Antibody Fv variants against a Trm112 family protein, worked through one at a time

The target is a Trm112 family protein from Nitrosarchaeum sp.; the sequence used may be a single domain of it.

Target sequence: MNKTLIDILACPIDKNHPLELYEIKEKNNVVSEGVLFCPKCSRFYPIIEEIPIMLPDELRNKEQEIEFLTNNKRNLPEKIITMANPWHL

Starting antibody Fv, each chain numbered sequentially from its first residue: VH: EVQLVESGGGLVQPGGSLRLSCAASGFTYSYLDFHWVRQAPGKGLEWVASIYISYDSTSYADSVKGRFTISADTSKNTAYLQMNSLRAEDTAVYYCARPDLNGNYLDKAFTFFHYWGQGTLVTVSS VL: DIQMTQSPSSLSASVGDRVTITCRASQSIGRALAWYQQKPGKAPKLLIYSAKTLQSGVPSRFSGSRSGTDFTLTISSLQPEDFATYYCQQGLLFVPITFGQGTKVEIK

Structure prediction before any mutation:
């Protein structure tokens, strides 16, 4: 994900803008792994392979997203890891 | 089998209006979106508008913003494109297009056009 | 907006030739890229999605590759039915959709 996409992306559920960006891996202004977080509804949206996964809850994959949080829990704040919607550790 | 059938094209004067329809059949998904892509004679493909029904969200190309309105009737599995204040540069074949949701987790984060209608011609001319 | 710069704008080739078409995104799109084939008077047809995934029913002579923001469509051995115009498209969800300008593949 190019960081400039923060200027146009909003929460797909509540339209909140801007989203908060949490970078896990970055190269040359491209976030390859990270999280977009909506402070209004506390939903998180993984960034995987440079792609922001901006899905509604019914299209998400819980097992894959829990694994993502587990693998990155040292790199993300507690409000995401233990308290985010739709699920957390 | 999935089908998309566009209708409502025709000849219209500049400043006029048309309403296009896209009737979808063979879809059983609860997640519904429709996209309009146009192609002027001898030119490339240009995205026009999208409706993401599950997100209650619409999006427009800058070239049509404020003039065109996309909508859908989920009971008829039909999308519409209301085109107002038409200009000569709006002359094109208008395609209805939809993605396939049968991808893996990451593929669902994309908008690709697996299904296309046959297109309907809109001609804006004096 | 994310610009898609496609090249060449046209090419001439013979049956059996290896054909390569390139598309460059103006910024990172990951693998959010599709390739379409369009014949005159017909709707576009999806060939490849997610940069490399072959659409069902598309011949294996078509392949896609990615290096950063550079994407390539390859036809390993051009067939008579492959003379068409090809488009790339970036497809990040909720980002305005953009196509390349197209590449016309003509018989030599």
């Amino acid at each position: 994900m190019n960081k400039t996409l923060i200027d146009i992306l909003a929460c797909p559920i509540d339209k909140n803008h801007p989203l908060e960006l949490y970078e896990i891996k970055e190269k040359n202004n491209v976030v390859s792994e990270g999280v977009l977080f909506c402070p209004k509804c506390s939903r998180f949206y993984p960034i995987i392979e440079e792609i922001p996964i901006m899905l509604p809850d019914e299209l998400r994959n819980k097992e894959q997203e829990i694994e993502f949080l587990t693998n990155n829990k040292r790199n993300l704040p507690e409000k995401i890891i233990t308290m985010a919607n739709p699920w957390h550790l | 089998e999935v089908q998309l059938v566009e209708s409502g094209g025709g000849l219209v004067q500049p400043g006029g209006s048309l309403r296009l329809s896209c009737a979808a059949s063979g879809f059983t998904y609860s997640y519904l979106d429709f996209h309009w892509v146009r192609q002027a004679p001898g030119k490339g493909l240009e995205w026009v508008a999208s409706i993401y029904i599950s997100y209650d969200s619409t999006s427009y190309a800058d070239s049509v913003k404020g003039r065109f309105t996309i909508s859908a009737d989920t009971s008829k599995n039909t999308a519409y494109l209301q085109m107002n204040s038409l200009r000569a540069e709006d002359t094109a074949v208008y395609y209805c297009a939809r993605p396939d949701l049968n991808g893996n987790y990451l593929d669902k984060a994309f908008t690709f056009f697996h299904y296309w209608g046959q297109g309907t011609l809109v001609t804006v001319s004096s | 907006d994310i610009q898609m710069t496609q090249s060449p704008s046209s090419l001439s080739a013979s049956v059996g030739d290896r054909v390569t078409i390139t598309c460059r995104a103006s910024q990172s799109i990951g693998r959010a890229l599709a390739w379409y084939q369009q014949k005159p008077g017909k709707a576009p047809k999806l060939l490849i999605y997610s940069a490399k995934t072959l659409q069902s029913g598309v011949p294996s002579r078509f392949s896609g590759s990615r290096s950063g923001t550079d994407f390539t469509l390859t036809i390993s051995s051009l067939q008579p039915e492959d003379f068409a115009t090809y488009y790339c498209q970036q497809g990040l969800l909720f980002v305005p959709i953009t196509f390349g300008q197209g590449t016309k593949v003509e018989i030599k």

Every structure and every tighter-or-weaker call below is computed, resting on predicted interfaces and not on measured affinities.

1. The first variant carries two mutations, heavy-chain F to L at position 110 and light-chain V to I at position 95. In the starting design, F110 sits in CDR-H3 and packs on I51 of the target, while V95 sits in CDR-L3 against the target's L5 and I8, two oily residues on one helix. The variant is predicted to bind more tightly than the start, so both mutations go into the baseline. L110 still packs on I51, and I95 now packs on L5 and L9. Nearby in CDR-H3, L106 picks up a contact with E49 and A109 one with L55. Isoleucine is slightly larger than valine and just as oily, which probably suits this greasy patch, though the two mutations were not tested apart.

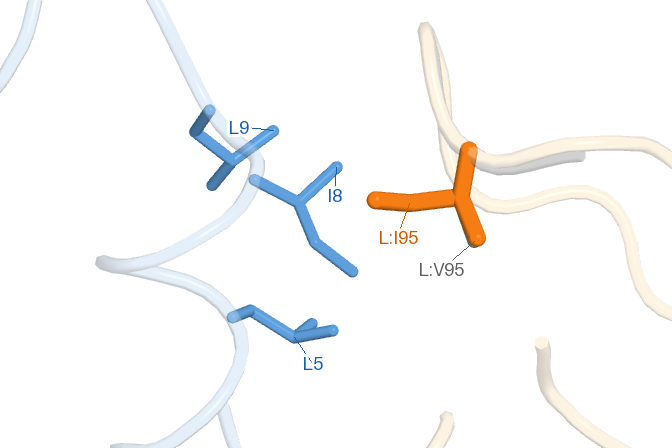
Close-up of light-chain V to I at position 95, with the old side chain in gray, the new one in orange and the target's L5, I8 and L9 in blue. Throughout, dashed lines are the polar contacts of just the one model drawn; some don't hold up in repeat predictions, and the text doesn't count them.

2. Next come heavy-chain Y to D at position 29, in CDR-H1, and heavy-chain P to E at position 99, at the start of CDR-H3. Neither Y29 nor P99 has a steady contact with the target in the baseline. The prediction barely moves: this variant is expected to bind about as well as the baseline, which stays as it was. D29 and E99 make no steady contact either. Both mutations add negative charge, but apparently too far from the target to matter much.

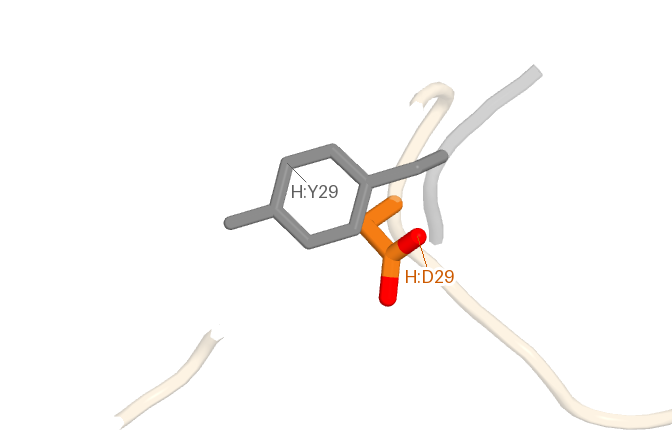
Close-up of heavy-chain Y to D at position 29, where no target residue is close enough to be drawn.

3. This variant has three heavy-chain mutations: D to G at position 33 in CDR-H1, and L to I at position 106 and T to V at position 111 in CDR-H3. Of the old residues, only L106 touches the target, packing on I48, E49, I51 and I53. D33 and T111 have no steady contact. The variant is predicted to bind more tightly, and all three mutations join the baseline. I106 packs on the same four target residues as L106 did, and G33 and V111 still touch nothing steadily. The contacts therefore don't explain the gain, and it can't be assigned to any one of the three.

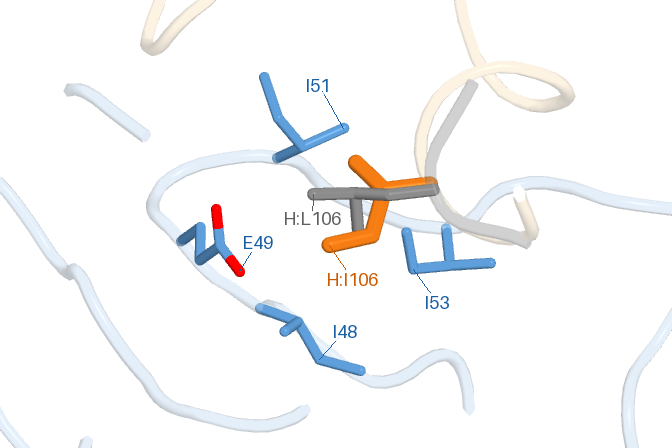
Close-up of heavy-chain L to I at position 106, with the target's I48, E49, I51 and I53.

4. Here the mutations are heavy-chain Y to M at position 55, heavy-chain A to Y at position 109 and light-chain R to N at position 31. Y55, in CDR-H2, packs on the target's P12 and P56, its backbone hydrogen-bonds to K15, and its side chain hydrogen-bonds to the backbone of M54. A109 packs on I53 and L55. R31, in CDR-L1, forms a salt bridge with E49. The variant is predicted to bind much more weakly than the baseline, which is kept. The model doesn't settle on a trustworthy pose, so no new contacts can be read. One plausible factor is that asparagine has no charge and can't replace the salt bridge to E49, but the three mutations can't be separated here.

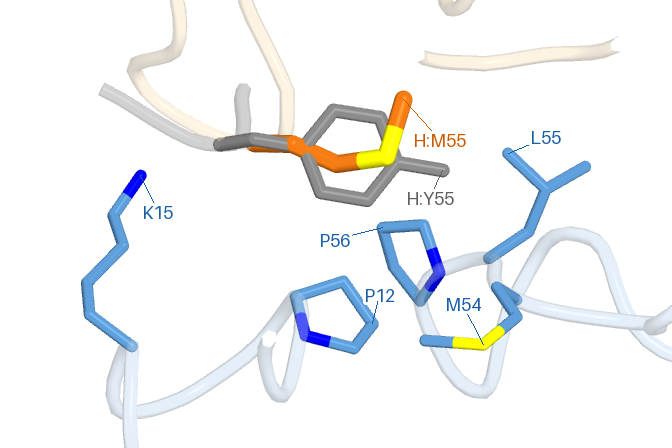
Close-up of heavy-chain Y to M at position 55, with the target's P12, K15, M54, L55 and P56.

5. Two heavy-chain mutations come together in this one: S to D at position 30 in CDR-H1 and A to S at position 109 in CDR-H3. S30 has no steady target contact, and A109 packs on I53 and L55. The variant is predicted to bind about as tightly as the baseline, so nothing is carried forward. S109 keeps both of alanine's contacts, D30 still reaches nothing, and the backbone of heavy-chain D56 gains a hydrogen bond to K15. Serine is nearly as small as alanine, which probably explains why it fits in the same place.

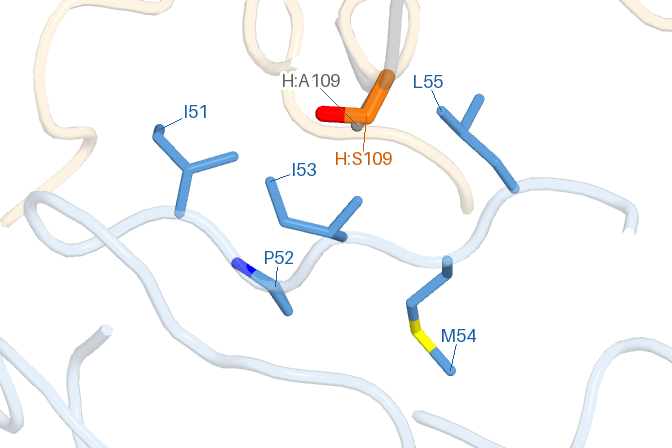
Close-up of heavy-chain A to S at position 109, with the target's I51, P52, I53, M54 and L55.

6. The mutations are heavy-chain K to M at position 108 and heavy-chain A to W at position 109, neighbors in CDR-H3. K108 only grazes the target's L55, whereas A109 packs on I53 and L55. This variant is predicted to bind much more weakly, and the baseline stands. Again there is no reliable pose from which to read contacts. Tryptophan is far bulkier than alanine, so crowding at position 109 is a reasonable suspicion, but the change at 108 could also contribute.

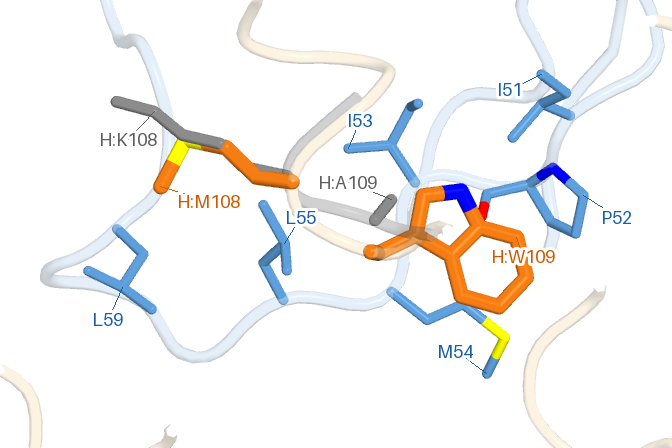
Close-up of heavy-chain K to M at position 108 and A to W at position 109, with the target's I51, P52, I53, M54, L55 and L59.

7. This variant combines heavy-chain K to F at position 108 with two CDR-L3 mutations, light-chain L to F at position 93 and light-chain F to R at position 94. K108 makes only slight contact with L55, L93 packs on M54, and F94 packs on P12 and M54. The prediction is for much weaker binding, and the baseline is unchanged. F108 does pack on L55, and F93 reaches L9, P52 and M54, yet R94 has only a light touch on P12. Elsewhere, heavy-chain Y55 loses its hydrogen bonds to K15 and to the backbone of M54, and light-chain Q27 loses N2. A likely contributor is the swap of an oily ring for a charged side chain beside P12 and M54.

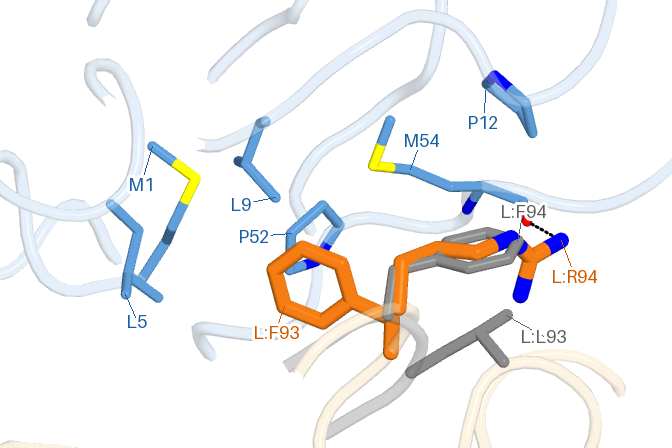
Close-up of light-chain L to F at position 93 and F to R at position 94, with the target's M1, L5, L9, P12, P52 and M54.

8. Now heavy-chain Y to F at position 105 is paired with light-chain S to Y at position 28 and light-chain I to V at position 29. Y105, in CDR-H3, packs on I53, L55, R60, N61, Q64 and E65 and hydrogen-bonds to E65. S28, in CDR-L1, packs on V30 and hydrogen-bonds to E50, and its neighbor I29 brushes I51. The variant is predicted to bind much more weakly, so the baseline holds. F105 packs only on I48, I53 and Q64. Y28 keeps V30 and the hydrogen bond to E50 while also packing on E50, and V29 has no steady contact. Light-chain Q27 loses N2, and I95 loses L9. Phenylalanine lacks tyrosine's hydroxyl, so the lost bond to E65 may be part of the cost, but the other two mutations could matter as much.

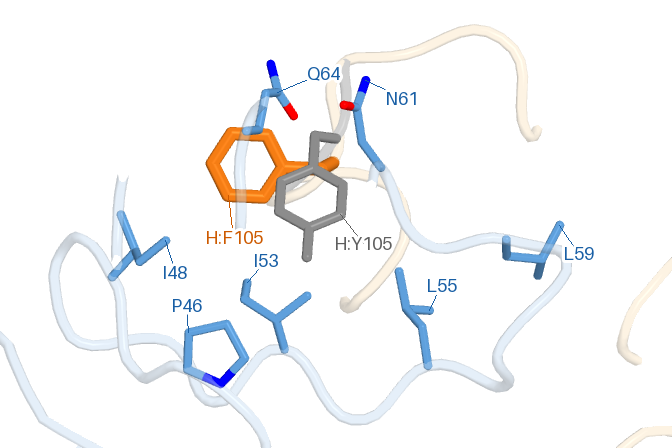
Close-up of heavy-chain Y to F at position 105, with the target's P46, I48, I53, L55, L59, N61 and Q64.

9. The two mutations are heavy-chain D to L at position 56 in CDR-H2 and heavy-chain A to G at position 109 in CDR-H3. D56 lies close to K15 with little real contact, and A109 packs on I53 and L55. This one is predicted to bind more weakly than the baseline, which stays in place. L56 is no closer to K15 than aspartate was, and G109 merely skims I51 and P52. The backbone of light-chain G30 gains a hydrogen bond to E50, while heavy-chain Y105 loses L55 and R60 and light-chain L93 loses M54. Glycine has no side chain to pack with, which may account for the thinner contact at 109.

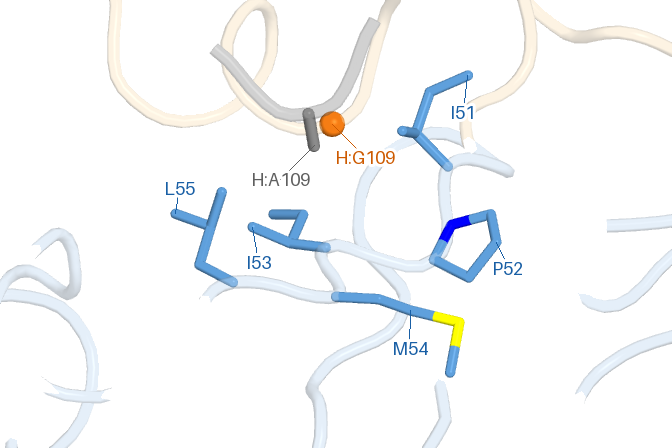
Close-up of heavy-chain A to G at position 109, with the target's I51, P52, I53, M54 and L55.

10. Three mutations follow: heavy-chain Y to N at position 55, light-chain S to T at position 28 and light-chain I to R at position 95. Y55 packs on P12 and P56, with its backbone bonded to K15 and its side chain to the backbone of M54. S28 packs on V30 and hydrogen-bonds to E50, and I95 packs on L5, I8 and L9. The model expects weaker binding, and the baseline doesn't change. N55 is left with one hydrogen bond, from its side chain to the backbone of P12. T28 keeps both of serine's contacts, and R95 still packs on L5 and I8 but not L9. Heavy-chain Y105 also loses L55, and light-chain Q27 loses N2. Placing a charged arginine among oily leucines and isoleucine is a likely penalty, though not an isolated one.

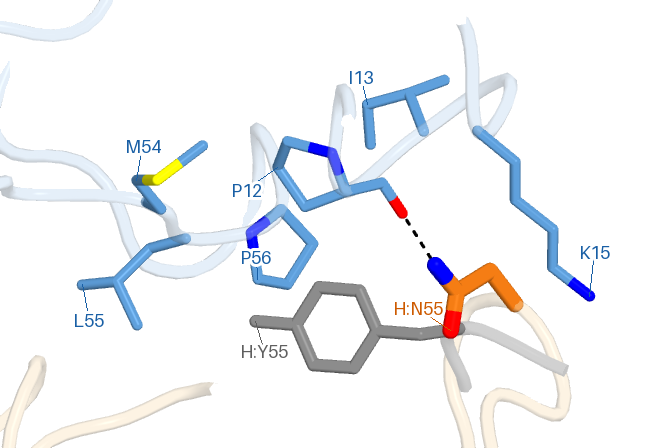
Close-up of heavy-chain Y to N at position 55, with the target's P12, I13, K15, M54, L55 and P56.

11. This variant changes heavy-chain D to K at position 100, heavy-chain G to K at position 103 and light-chain L to I at position 92. D100 and G103, both in CDR-H3, have no steady target contact, and L92, in CDR-L3, lightly touches L5 and I51. It is predicted to bind more tightly than the baseline, and all three mutations are carried forward. I92 now packs on I51 and P52, while K100 and K103 still contact nothing steadily. The side chain of heavy-chain K108 gains a hydrogen bond to the backbone of L59, at the price of A109's contact with L55 and light-chain L93's with M54. An oily side chain settling on I51 and P52 may help, but the part played by the two lysines is unexplained.

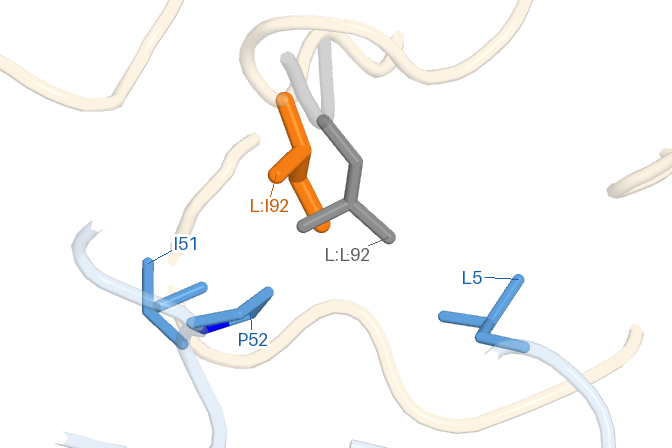
Close-up of light-chain L to I at position 92, with the target's L5, I51 and P52.

12. The mutations here are heavy-chain L to V at position 101, heavy-chain I to Y at position 106 and light-chain S to L at position 28. L101 grazes L59, I106 packs on I48, E49, I51 and I53, and S28 packs on V30 and hydrogen-bonds to E50. The variant is predicted to bind more weakly, leaving the baseline alone. V101 has no steady contact, Y106 packs on I48 and Q64, and L28 spreads over K27, N28, V30 and E50. There are gains elsewhere: heavy-chain Y31 packs on L55, light-chain Q27 hydrogen-bonds to N2, and light-chain R66 forms a salt bridge with E49. Against those, heavy-chain K108 loses its bond to L59, and light-chain I92 loses P52. Leucine's side chain can't hydrogen-bond, so losing serine's link to E50 is one plausible cost among several.

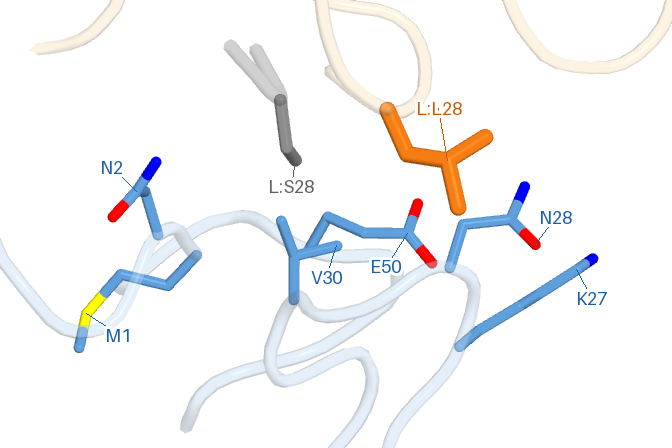
Close-up of light-chain S to L at position 28, with the target's M1, N2, K27, N28, V30 and E50.

13. Heavy-chain Y to F at position 105 returns, now with heavy-chain I to S at position 106 and light-chain R to N at position 31. Y105 has its broad set of contacts from I53 to E65, including the hydrogen bond to E65. I106 packs on I48, E49, I51 and I53, and R31 holds its salt bridge with E49. The outcome is a prediction of much weaker binding, and the baseline remains. All three new residues have only marginal contacts: F105 with L55, N61 and Q64, S106 with I53, and N31 with E49. Serine is small and polar, a poor match for the isoleucines that I106 covers, which probably accounts for some of the loss.

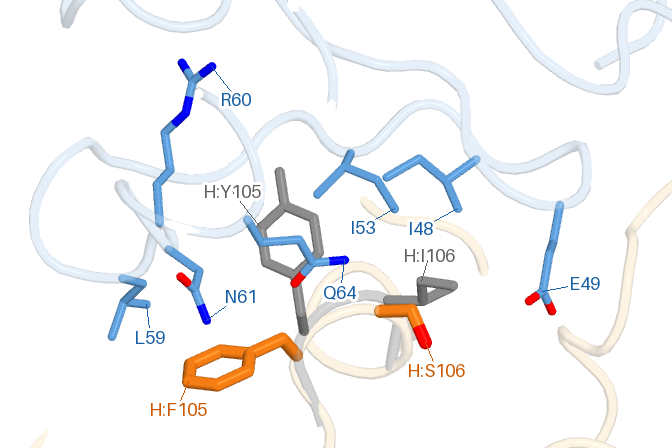
Close-up of heavy-chain Y to F at position 105 and I to S at position 106, with the target's I48, E49, I53, L59, R60, N61 and Q64.

14. Next are heavy-chain Y to M at position 55, heavy-chain Y to L at position 105 and light-chain Q to S at position 27. Y55 packs on P12 and P56 with its backbone bonded to K15, Y105 has the same broad contacts as before, and Q27 packs on N2. The predicted binding is about the same as the baseline's, which is retained. M55 keeps the backbone bond to K15 and the packing on P56, L105 packs on I53 and Q64, and S27 scarcely meets N2. Heavy-chain Y31 also loses P56. Methionine and leucine are both oily, which may be enough to hold these spots. The lost bond to E65 doesn't appear decisive in this combination.

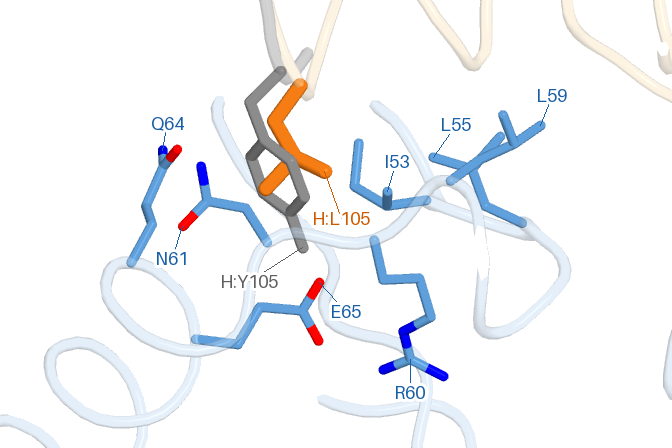
Close-up of heavy-chain Y to L at position 105, with the target's I53, L55, L59, R60, N61, Q64 and E65.

15. Two light-chain mutations make up this variant, G to L at position 30 in CDR-L1 and L to I at position 93 in CDR-L3. G30 lies lightly against E49, E50 and I51, and L93 against M54 and L55. It is predicted to bind much more weakly, and the baseline is kept. L30 actually packs on E49 and I51, and I93 still grazes M54. Heavy-chain Y55 gains L55, but Y105 loses it, K108 loses its bond to the backbone of L59, and light-chain R66 loses its salt bridge with E50. The bulk of leucine where glycine was may disturb these neighbors, though the change at 93 isn't ruled out.

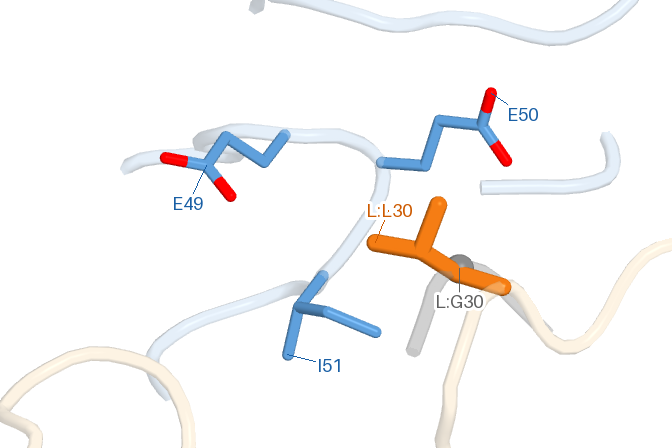
Close-up of light-chain G to L at position 30, with the target's E49, E50 and I51.

16. The mutations are heavy-chain Y to R at position 31 in CDR-H1 and heavy-chain Y to G at position 105 in CDR-H3. Y31 packs on P56 and L59, and Y105 covers I53, L55, R60, N61, Q64 and E65, with its hydrogen bond to E65. The variant is predicted to bind more weakly than the baseline. R31 packs on E58 and L59 and forms a salt bridge with E58, and heavy-chain Y55 gains L55, but G105 has no steady contact at all. With no side chain, glycine leaves that whole surface uncovered, which the new salt bridge probably doesn't make up for.

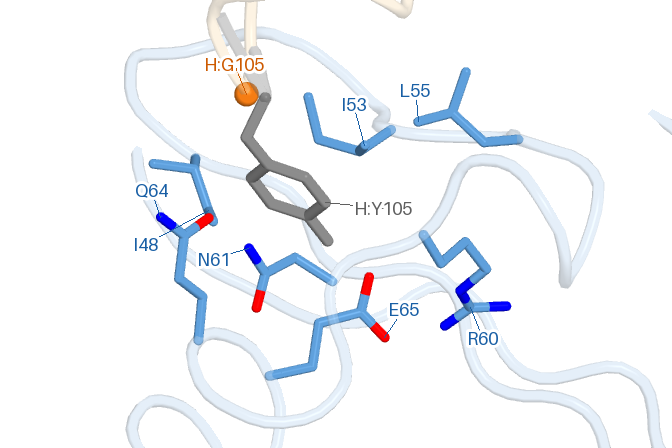
Close-up of heavy-chain Y to G at position 105, with the target's I48, I53, L55, R60, N61, Q64 and E65.

The best design overall is the baseline as it stood after variant 11. It carries heavy-chain D33G, D100K, G103K, L106I, F110L and T111V and light-chain L92I and V95I, and it is predicted to bind much more tightly than the start.

Final design: VH: EVQLVESGGGLVQPGGSLRLSCAASGFTYSYLGFHWVRQAPGKGLEWVASIYISYDSTSYADSVKGRFTISADTSKNTAYLQMNSLRAEDTAVYYCARPKLNKNYIDKALVFFHYWGQGTLVTVSS VL: DIQMTQSPSSLSASVGDRVTITCRASQSIGRALAWYQQKPGKAPKLLIYSAKTLQSGVPSRFSGSRSGTDFTLTISSLQPEDFATYYCQQGILFIPITFGQGTKVEIK

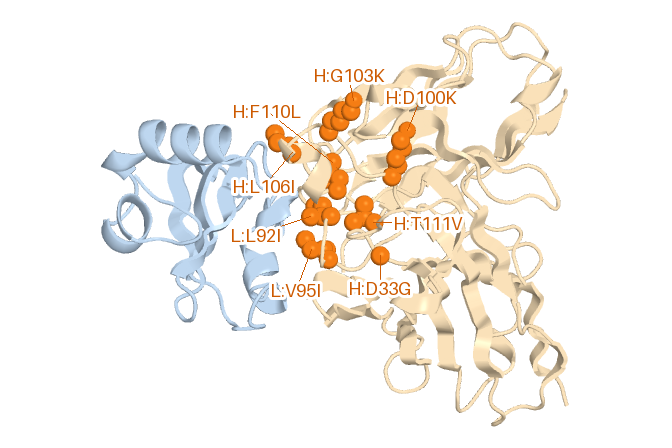
The whole final complex, with the target in pale blue, the binder in pale orange and the side chains that differ from the start as orange spheres.

What does this target want from a binder? The predictions favor oily side chains over its exposed greasy surface. Heavy-chain 106 suits isoleucine against I48, I51 and I53, and both tyrosine and serine there came with weaker predictions. Light-chain 95 suits isoleucine against L5, I8 and L9, not arginine, and light-chain 92 suits isoleucine on I51 and P52. Phenylalanine at light-chain 94 is worth keeping on P12 and M54.

Around that core, the acidic pair E49 and E50 calls for polar or positive partners. Light-chain R31 and R66 supply salt bridges, and S28 supplies a hydrogen bond. Both variants with asparagine at 31 are predicted to be much weaker, always alongside other mutations, and no replacement for S28 came with a gain.

Size matters too. Heavy-chain 109 seems to want something small, such as alanine or serine; glycine, tyrosine and tryptophan all appear in weaker variants. Light-chain 30 is best left as glycine. At heavy-chain 105, keep a side chain with some reach: tyrosine makes the most contacts, leucine was tolerated in one combination, and glycine is best avoided. Heavy-chain 55 looks similar, with tyrosine or perhaps methionine preferred to asparagine. Most of these mutations were tested in groups, so treat each lesson as a lead, and the gains that came with non-contacting positions such as heavy-chain 33, 100, 103 and 111 as still unexplained.